# Substitutions in a nanobody against RlmB

The target is the 23S rRNA (guanosine(2251)-2'-O)-methyltransferase RlmB.

Target sequence: MFRYRDLSELLELLKAKSEPPFFLLLDGIEDPHNLGAILRTAEAAGVHGVVIRKARQVPVTETVIKVSTGAANFVPIARVPNIAEAIRSLKKEMIKIVGVEIDGKRLYNEADYREAVALVIGSEGKGLSRLVKEQCDEVVRLPMKGKISSLNASVAAGIVLYEVLRQRGQGSP

Starting nanobody, numbered sequentially along the chain: QVQLQESGGGLVQAGGSLRLSCAVSGITSKYYLAYWYRQAPGKQRELVAIIKWAGSTEYADSAKGRFTISRDNTKNTVYLQMDNLKPEDTAVYYCNARLLGSEYWGQGTQVTVSS

Predicted starting complex, target first:
């Protein structure tokens, strides 16, 4: 049975893991199909916890659980009043905050994800809110060669989530 | 329960070296934050060094180039190698571990550097 966790509960669950923290923060994902796909991919990539915003964010509904193929029941999910406050809490644990945005200064694969990390994905239309973007330790971009200026949010999340997985596999010889 | 026990302190002449050890018990994860702090008489406790979740390190300006923090996961021990010691390094040194909102302190070990 699905239930939300507090952020403190997510941190507690992480104490049993044998990996550096790996979080995903969603700042205003509005489409349930995107949320479901993101949760499915996050579970597959071994994300330790997902944090979503209460307002102007789709909640974890029956549709989201179905689209996630049940992954929403396996990855711990917290719902918070605002993502900026969650970021401050994670920074106290020395977890690096990496935003994903079209104007990021560094390519997504040039950042180091082997230490503790939280990725932040913004809304489909507006990207990261200004306060959230300012709280990030760095902002990365996906390279775009075509005329379309952005990727589907779930696809962008998947690419970055799997880069974390790739680096952590290589950083563990 | 989590316990931290420092050792390796003592009296050393200026220019000498010491290696502090912090035995960590009760943490089963190989990944936690570990810190060394120090407190001289009449002074506030100050950060000396950090070893982060995956082993990257940071140092206070006063420690850079002279001190090295490290961790041996097989012995579950955190170290502080202190080289080229100065009288101003005289302090009680404390090991600290932080795991996701929980914080644990050792009792401290005295380091005295004579001129």
């Amino acid at each position: 049975m699905f239930r939300y966790r507090d952020l403190s509960e997510l941190l507690e669950l992480l104490k049993a893991k044998s990996e550096p923290p790996f979080f995903l923060l969603l700042d205003g994902i509005e489409d349930p199909h995107n949320l479901g796909a993101i949760l499915r991919t996050a579970e597959a990539a071994g994300v330790h916890g997902v944090v979503i915003r209460k307002a102007r964010q789709v909640p974890v509904t029956e549709t989201v659980i179905k689209v996630s193929t049940g992954a929403a029941n396996f990855v711990p999910i917290a719902r918070v009043p605002n993502i900026a406050e969650a970021i401050r809490s994670l920074k106290k644990e020395m977890i690096k905050i990496v935003g994903v945005e079209i104007d990021g200064k560094r390519l997504y694969n040039e950042a180091d994800y082997r230490e503790a990390v939280a990725l932040v994905i913004g809304s489909e239309g507006k990207g990261l809110s200004r306060l959230v973007k300012e709280q990030c330790d760095e902002v990365v971009r996906l390279p775009m060669k075509g005329k379309i200026s952005s990727l589907n949010a779930s696809v962008a999340a998947g690419i970055v989530l799997y880069e974390v997985l790739r680096q952590r596999g290589q950083g563990s010889p | 329960q989590v316990q931290l026990q420092e050792s390796g302190g003592g009296l050393v002449q200026a220019g000498g070296s010491l290696r502090l050890s912090c035995a960590v018990s009760g943490i089963t994860s190989k990944y936690y934050l570990a810190y060394w702090y120090r407190q001289a008489p009449g002074k506030q406790r100050e950060l000396v060094a950090i070893i982060k979740w995956a082993g990257s390190t940071e140092y206070a300006d006063s420690a850079k180039g002279r001190f090295t923090i490290s961790r041996d996961n097989t012995k579950n021990t955190v170290y502080l190698q202190m080289d080229n010691l100065k009288p101003e390094d005289t302090a009680v040194y404390y090991c600290n571990a932080r795991l996701l909102g929980s914080e644990y302190w050792g009792q401290g070990t005295q380091v005295t550097v004579s001129s």

Every structure and every binding outcome described here was computed, not measured in a laboratory.

## Trial 1: R98E

The first parent sequence is the starting nanobody, and the substitution is R98E, in CDR3. Against the target, the R98E variant is predicted to perform far worse than the parent sequence. In the parent, the side chain of R98 hydrogen-bonds to the backbone of the target's K92 and forms a salt bridge with the target's E93, a helix residue. With glutamate in place, the model no longer settles on a binding pose it can trust, so no new contacts can be read. A likely reason is charge: E98 would place a negative group near the negative E93, where the parent has an attraction. R98 stays.

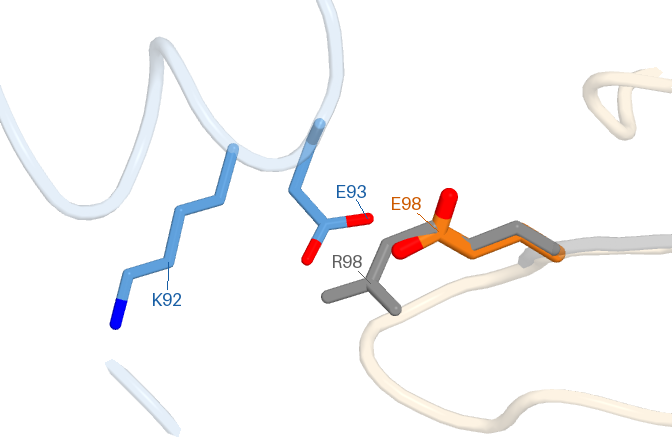
Close-up of R98E laid onto the parent's pose, with the old side chain in gray, the new one in orange, and the target's K92 and E93 in blue. Only one of the repeated predictions is pictured each time, with dashes for its possible hydrogen bonds; only those that persist from model to model count as bonds in the text.

## Trial 2: R98L

The same CDR3 position is tested with a neutral, greasy side chain, again on the starting nanobody. R98L was evaluated for its effect on binding to the target, and the predicted call is strongly unfavorable. Leucine can neither pair with the charge on the target's E93 nor hydrogen-bond to the backbone of the target's K92, and once more no reliable pose emerges. Leucine brings no negative charge, so repulsion cannot be the explanation here. Loss of the positive charge is probably costly in itself, which would also fit the result for R98E. The parent sequence is unchanged.

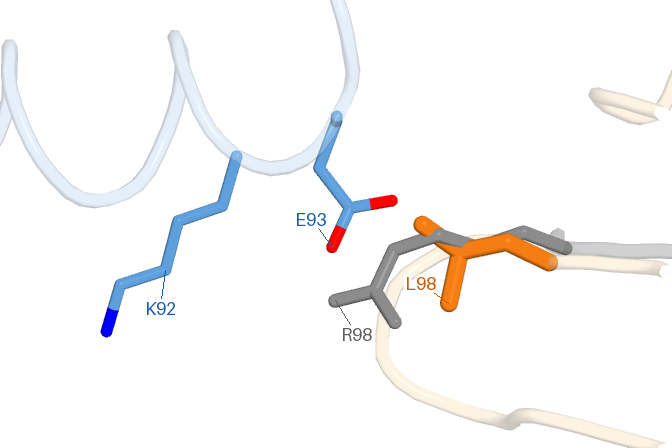
Close-up of R98L beside the target's K92 and E93.

## Trial 3: L33K

L33 sits in CDR1 and packs against two neighbors on the target, E93 and M94. The substitution is L33K. Taken on its own, L33K appears to disfavor binding strongly, according to the prediction. The modeled complex loses its dependable pose, so the lysine's own contacts are unknown. Lysine might have been expected to pair with the acidic E93, yet any such attraction does not rescue the variant. The probable problem is polarity: a charged side chain is a poor replacement for a greasy one beside the nonpolar side chain of M94. L33 is kept.

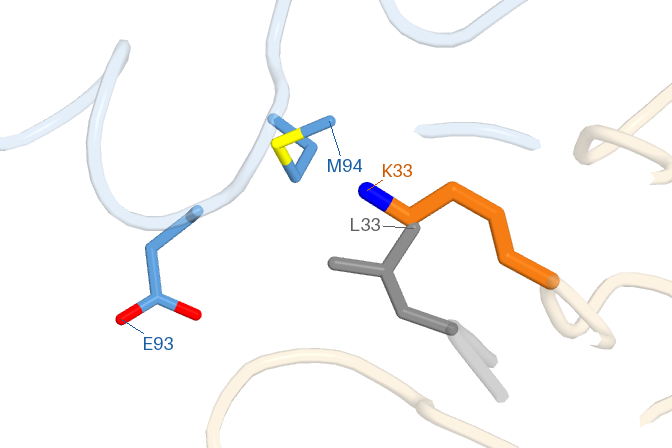
Close-up of L33K beside the target's E93 and M94.

## Trial 4: S102R

S102 lies near the end of CDR3, where it hydrogen-bonds to the target's K15, a helix residue. The substitution is S102R. The modeled complex suggests that S102R, versus the parent sequence, loosens binding to the target. The drop is plain, though not as severe as those before it. R102 finds no lasting contact with the target, while the binder's L100 picks up some packing on the target's E12. That small gain evidently does not compensate. Arginine and K15 are both positively charged, so repulsion between them is a reasonable explanation. The parent sequence remains the starting nanobody.

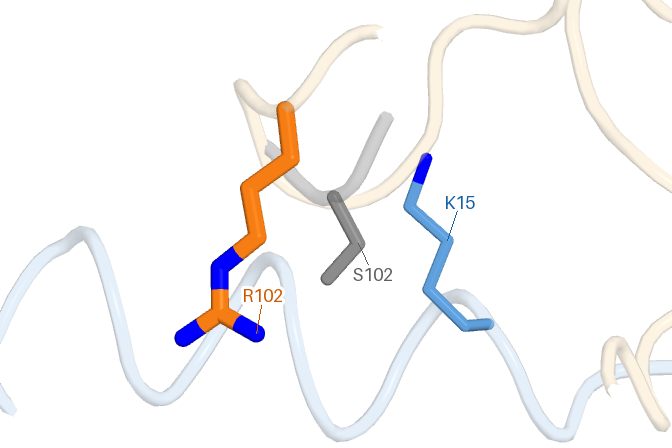
Close-up of S102R beside the target's K15.

## Trial 5: L99N/L100K

Two neighboring CDR3 leucines change together, as L99N and L100K. Against the target, the L99N/L100K variant is predicted to perform far worse than the parent sequence. In the parent, L99 packs on the target's K15. L100 packs on L11, L14 and K15 of the same target helix, and its backbone hydrogen-bonds to the target's E93. The double variant has no trustworthy pose. Both substitutions replace greasy side chains with polar ones, which probably suits the leucine-lined patch badly, but the trial cannot say which of the two does more harm. Neither is carried forward.

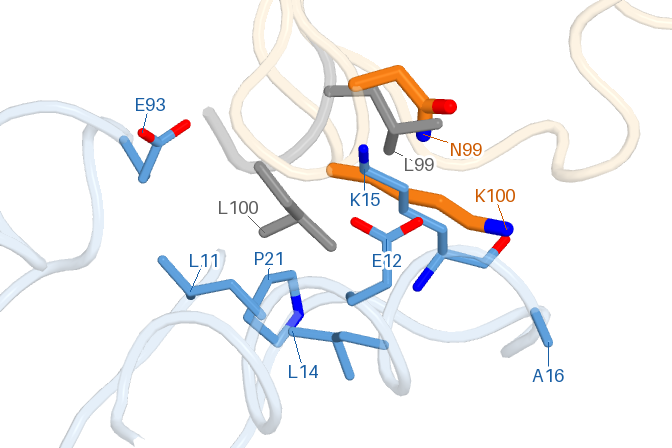
Close-up of L99N and L100K laid onto the parent's pose, near the target's L11, L14, K15 and E93.

## Trial 6: S29R

S29, in CDR1, only grazes the target's K15 and K17 in the parent. The substitution is S29R. It was evaluated for its effect on binding to the target, and the predicted call is neutral. This is striking, because the long side chain gains a good deal: hydrogen bonds to the backbone of the target's L14, K17 and E19, plus packing on K15. One possible offset is charge, since arginine is positive and so are the nearby K15 and K17. More contacts do not necessarily mean better predicted binding. S29 is retained.

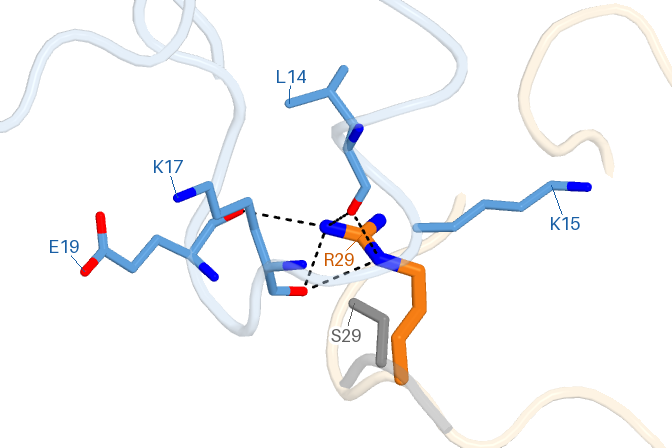
Close-up of S29R beside the target's L14, K15, K17 and E19.

## Trial 7: G101S

G101 is a CDR3 glycine whose backbone hydrogen-bonds to the target's E93. The substitution is G101S. Taken on its own, G101S appears to be binding-neutral in the prediction. Serine makes only a glancing contact with E93, and the glycine's backbone bond disappears. Elsewhere the binder's W53 loses its backbone bond to the target's E115, and R98 loses its bond to the backbone of K92. In return, A54 packs on the target's P20 and L100 on E12. These gains and losses may roughly cancel, although the contacts alone do not prove it. G101 stays.

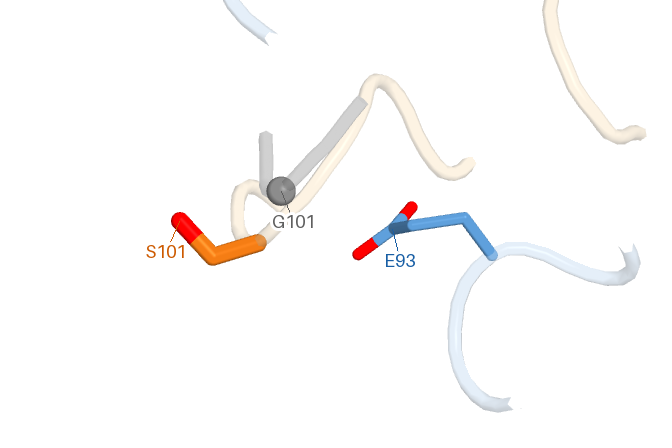
Close-up of G101S beside the target's E93.

## Trial 8: L33P/G101Q

This trial joins a CDR1 substitution, L33P, to a CDR3 substitution, G101Q. The modeled complex suggests that L33P/G101Q, versus the parent sequence, tightens binding to the target. P33 keeps its packing on the target's M94 but gives up E93. Q101 gains much more: its side chain hydrogen-bonds to the backbone of the target's S8 and to E12, and it packs on S8 and L11, while its backbone still bonds to E93. Glutamine is long and polar, which probably lets it reach groups that glycine cannot. Still, the two substitutions arrive together, so the improvement cannot be assigned to either. Both enter the new parent sequence.

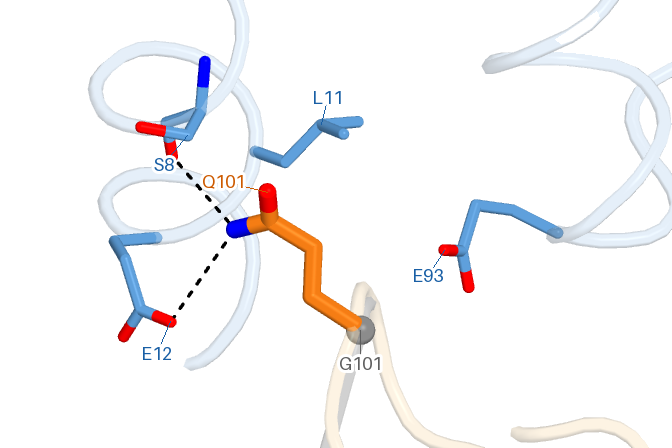
Close-up of G101Q beside the target's S8, L11, E12 and E93.

## Trial 9: S29R/Q101S

Starting from the parent with P33 and Q101, this trial pairs S29R with Q101S. Against the target, the S29R/Q101S variant is predicted to perform worse than the parent sequence. R29 hydrogen-bonds to the backbone of the target's L14. S101, however, merely brushes E93, giving up the glutamine's contacts with S8, L11 and E12. The binder's R98 also loses its contacts with K92 and E93, and S102 its bond to K15. Serine is probably too short to span the distance glutamine covers, but with two substitutions the blame stays shared. P33 and Q101 remain, with S29 unchanged.

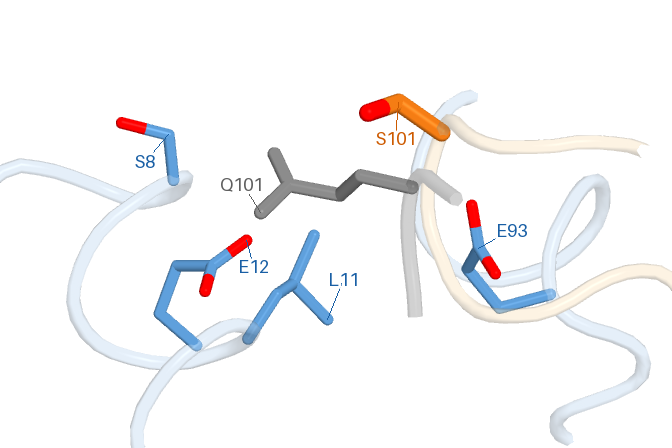
Close-up of Q101S beside the target's S8, L11, E12 and E93.

## Trial 10: S102I

S102 is tested again, this time as S102I, a greasy substitution. S102I was evaluated for its effect on binding to the target, and the predicted call is unfavorable. The hydrogen bond to the target's K15 is gone, and I102 makes no stable contact of its own. Other binder residues shift too. W53, A54 and L100 gain packing on the target's L14, P20 and E12 respectively, while R98 loses its salt bridge with E93, L100 its packing there, and Q101 its bond to the backbone of S8. Isoleucine's side chain cannot hydrogen-bond, which may explain part of the loss. The parent sequence does not change.

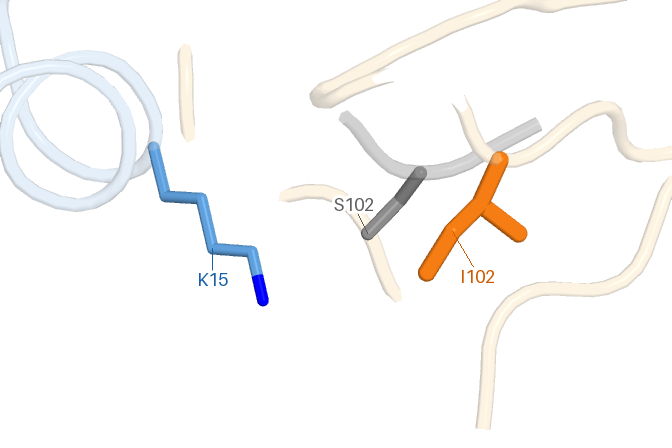
Close-up of S102I beside the target's K15.

## Trial 11: A54N/Q101N

A54, in CDR2, packs on the target's loop residue E115 and bonds to it through its backbone. Here A54N is combined with Q101N in CDR3. Together, A54N/Q101N appears to disfavor binding strongly in the prediction, and the model finds no pose worth trusting. Asparagine carries the same amide group as glutamine on a shorter side chain, so N101 may fall short of the target's S8 and E12. N54, meanwhile, is bulkier than alanine. Which change matters more is not resolved. A54 and Q101 both stay.

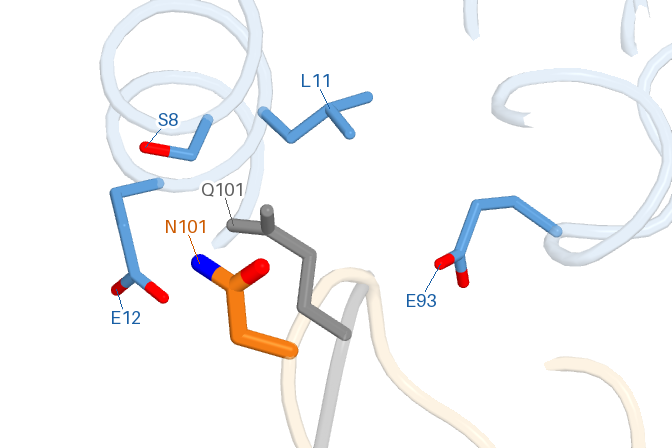
Close-up of Q101N laid onto the parent's pose, near the target's S8, L11, E12 and E93.

## Trial 12: A54H/R98W

The next pair is A54H in CDR2 and R98W in CDR3. The modeled complex suggests that A54H/R98W, versus the parent sequence, greatly loosens binding to the target. No dependable pose is found. Histidine is much larger than the alanine that sits against the target's E115, and tryptophan lacks the positive charge that R98 offers to E93. Either change could plausibly hurt, and the trial does not separate them. The parent sequence keeps A54 and R98.

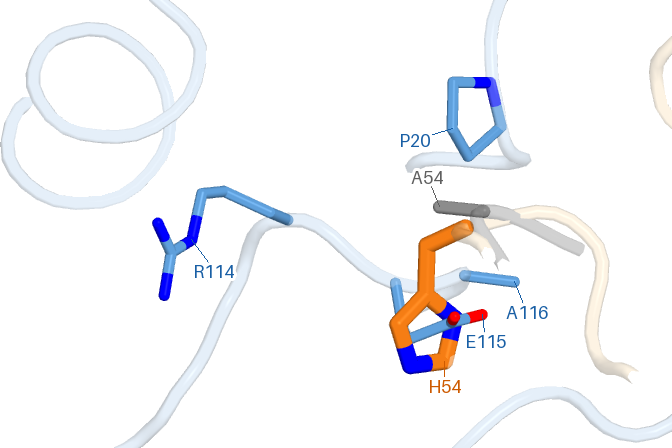
Close-up of A54H laid onto the parent's pose, near the target's P20, R114, E115 and A116.

## Trial 13: Y31W/L100I

Y31W in CDR1 is now combined with L100I in CDR3. Against the target, the Y31W/L100I variant is predicted to perform better than the parent sequence. W31 keeps the tyrosine's packing on the target's S18, E19 and P20, and its side chain adds a hydrogen bond to the backbone of S18. I100 still packs on L11, L14 and K15 and gains E12, but it gives up both its packing on E93 and its backbone bond there. S102 also loses its bond to K15, so that bond is not essential to a better prediction. Tryptophan's larger aromatic surface may help, though credit remains shared. W31 and I100 join the parent sequence.

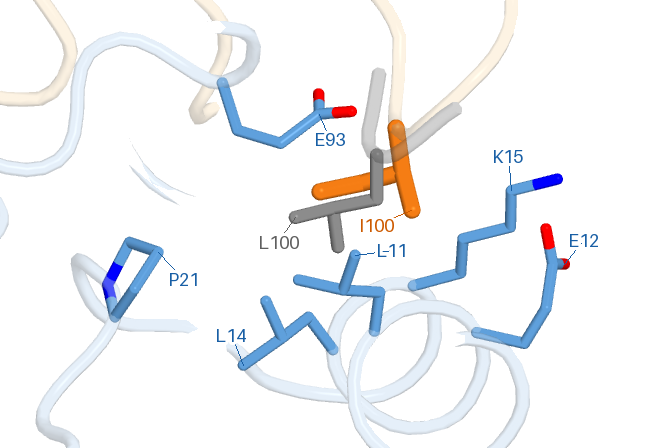
Close-up of L100I beside the target's L11, E12, L14, K15 and E93.

## Trial 14: S29Q

In the current parent, S29 has no lasting contact with the target. The substitution is S29Q, made alone. S29Q was evaluated for its effect on binding to the target, and the predicted call is favorable. Q29 packs on the target's K15, and the binder's A54 gains packing on P20, although R98 loses its salt bridge with E93. Glutamine has length without charge, so it can probably lie against the positive K15 without repelling it, which arginine could not do. Q29 is carried forward alongside W31, P33, I100 and Q101.

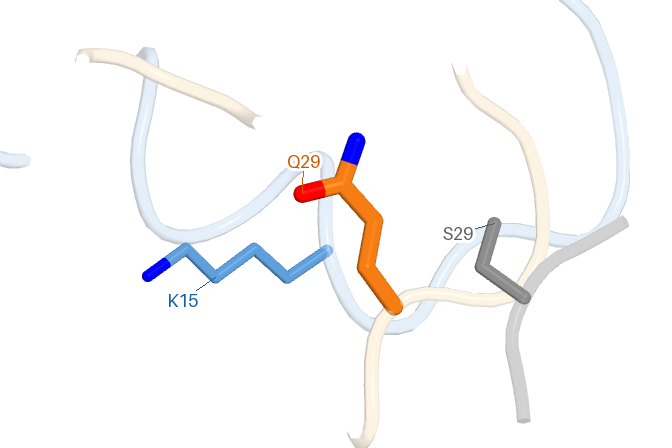
Close-up of S29Q beside the target's K15.

## Trial 15: W53R

W53 is a central CDR2 residue. It packs on the target's P21, M94 and A116, its side chain hydrogen-bonds to the backbone of E93, and its backbone bonds to E115. The substitution is W53R. Taken on its own, W53R appears to disfavor binding strongly, as predicted by the model, which finds no reliable pose. Arginine is long enough to reach, but it has no aromatic ring and brings a charge to a mostly nonpolar setting, a probable mismatch. W53 stays.

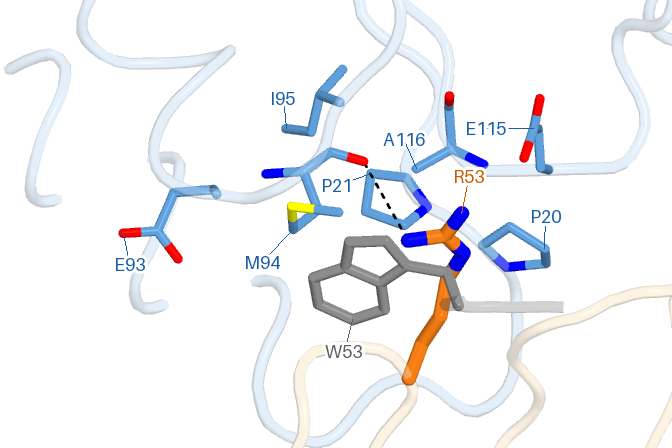
Close-up of W53R beside the target's P21, E93, M94, E115 and A116.

## Trial 16: W53I/Q101W

W53I in CDR2 is paired with Q101W in CDR3. The modeled complex suggests that W53I/Q101W, versus the parent sequence, greatly loosens binding to the target. Again the pose cannot be trusted. Isoleucine is greasy but smaller than tryptophan, and it has no ring or side-chain hydrogen bond to offer. At position 101, tryptophan is bulky and lacks the amide that glutamine presents to the target's S8 and E12. Both losses are plausible causes, and neither is isolated. The parent sequence holds.

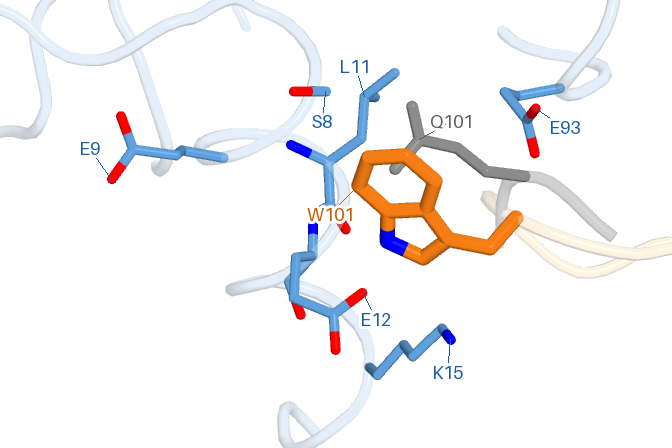
Close-up of Q101W beside the target's S8, L11, E12 and E93.

## Trial 17: T28S/Y35M

Two CDR1 positions change here, as T28S and Y35M. Against the target, the T28S/Y35M variant is predicted to perform on par with the parent sequence. S28 grazes the target's K15 just as T28 did, and M35 still packs on M94 as Y35 did. The binder's I50 and K52 lose their packing on M94, with no clear penalty. Methionine is nonpolar and fairly large, which probably makes it an adequate stand-in for tyrosine here. With no predicted gain, neither substitution is adopted.

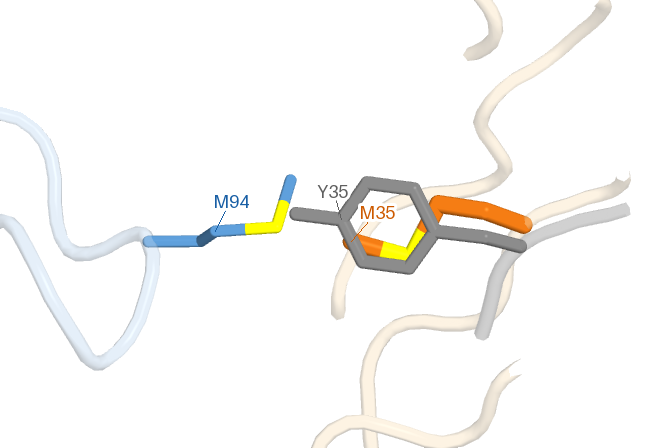
Close-up of Y35M beside the target's M94.

## Trial 18: P33A

The substitution is P33A, at the CDR1 position that packs on the target's M94. P33A was evaluated for its effect on binding to the target, and the predicted call is strongly unfavorable. A33 has no lasting contact with the target. The binder's I50 and K52 also lose their packing on M94, and W53 loses its bond to the backbone of E93. Alanine is smaller than proline, so it probably leaves M94 poorly covered. P33 remains.

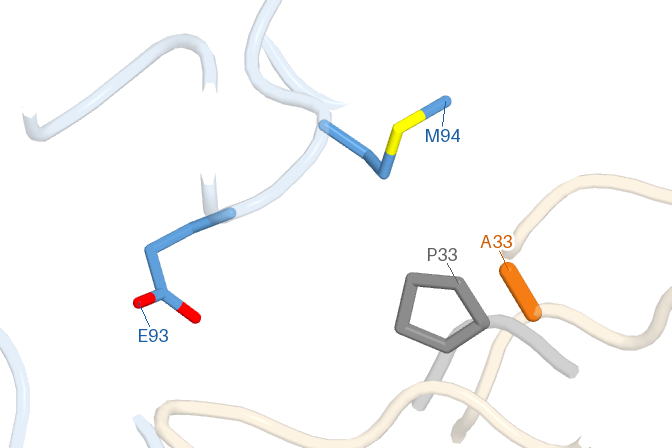
Close-up of P33A beside the target's E93 and M94.

## The final design

The best design overall is the parent sequence reached in trial 14. It differs from the starting nanobody by S29Q, Y31W, L33P, L100I and G101Q, and it is predicted to bind far better than that start.

Final nanobody sequence: QVQLQESGGGLVQAGGSLRLSCAVSGITQKWYPAYWYRQAPGKQRELVAIIKWAGSTEYADSAKGRFTISRDNTKNTVYLQMDNLKPEDTAVYYCNARLIQSEYWGQGTQVTVSS

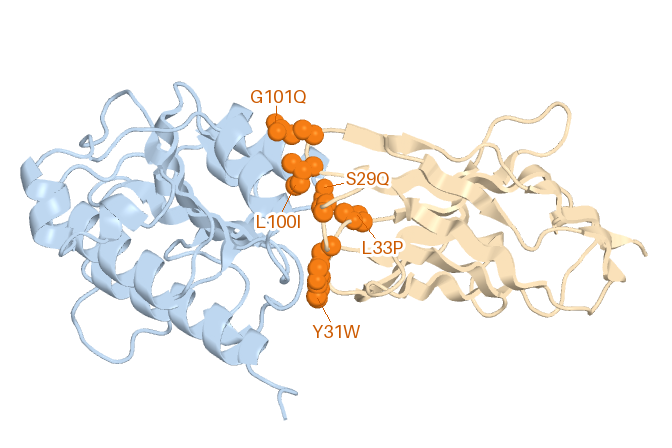
The whole final complex, with the target in pale blue, the binder in pale orange, and the side chains that differ from the start as orange spheres.

## What this target wants from a binder

The predictions favor a binder that covers the target's M94 with nonpolar side chains. At binder position 33, proline serves well and alanine is too little, while lysine failed in the earlier background. Position 35 seems more tolerant, since methionine matched tyrosine, although it was tested alongside T28S.

Position 53 favors tryptophan, which spans the target's P21, M94 and A116. Arginine failed there alone, and isoleucine failed in a pair. Next to it, A54 is best left small: both larger replacements did badly, but each came with a second substitution. The backbone bonds from A54, G55 and S56 to the target's E115 are worth preserving.

Along the target's first contact helix, position 100 favors a greasy side chain against L11 and L14, with isoleucine or leucine preferred over lysine. Position 101 favors glutamine, long enough to engage S8 and E12. Serine, asparagine and tryptophan all appeared in losing combinations there, so the preference is consistent but never isolated.

At the edge, position 29 favors a long, uncharged side chain against K15, where glutamine helped and arginine did not. Position 31 favors a large aromatic residue over S18, E19 and P20, with tryptophan's advantage over tyrosine still unproven.

Two positions call for caution. R98 should stay, since glutamate and leucine each failed alone, yet the final model shows no contact for it, so its role is unclear. S102 tolerated neither arginine nor isoleucine, even though its bond to K15 proved dispensable. The predictions advise against placing a positive charge near K15, a negative one near E93, or a charged side chain against M94.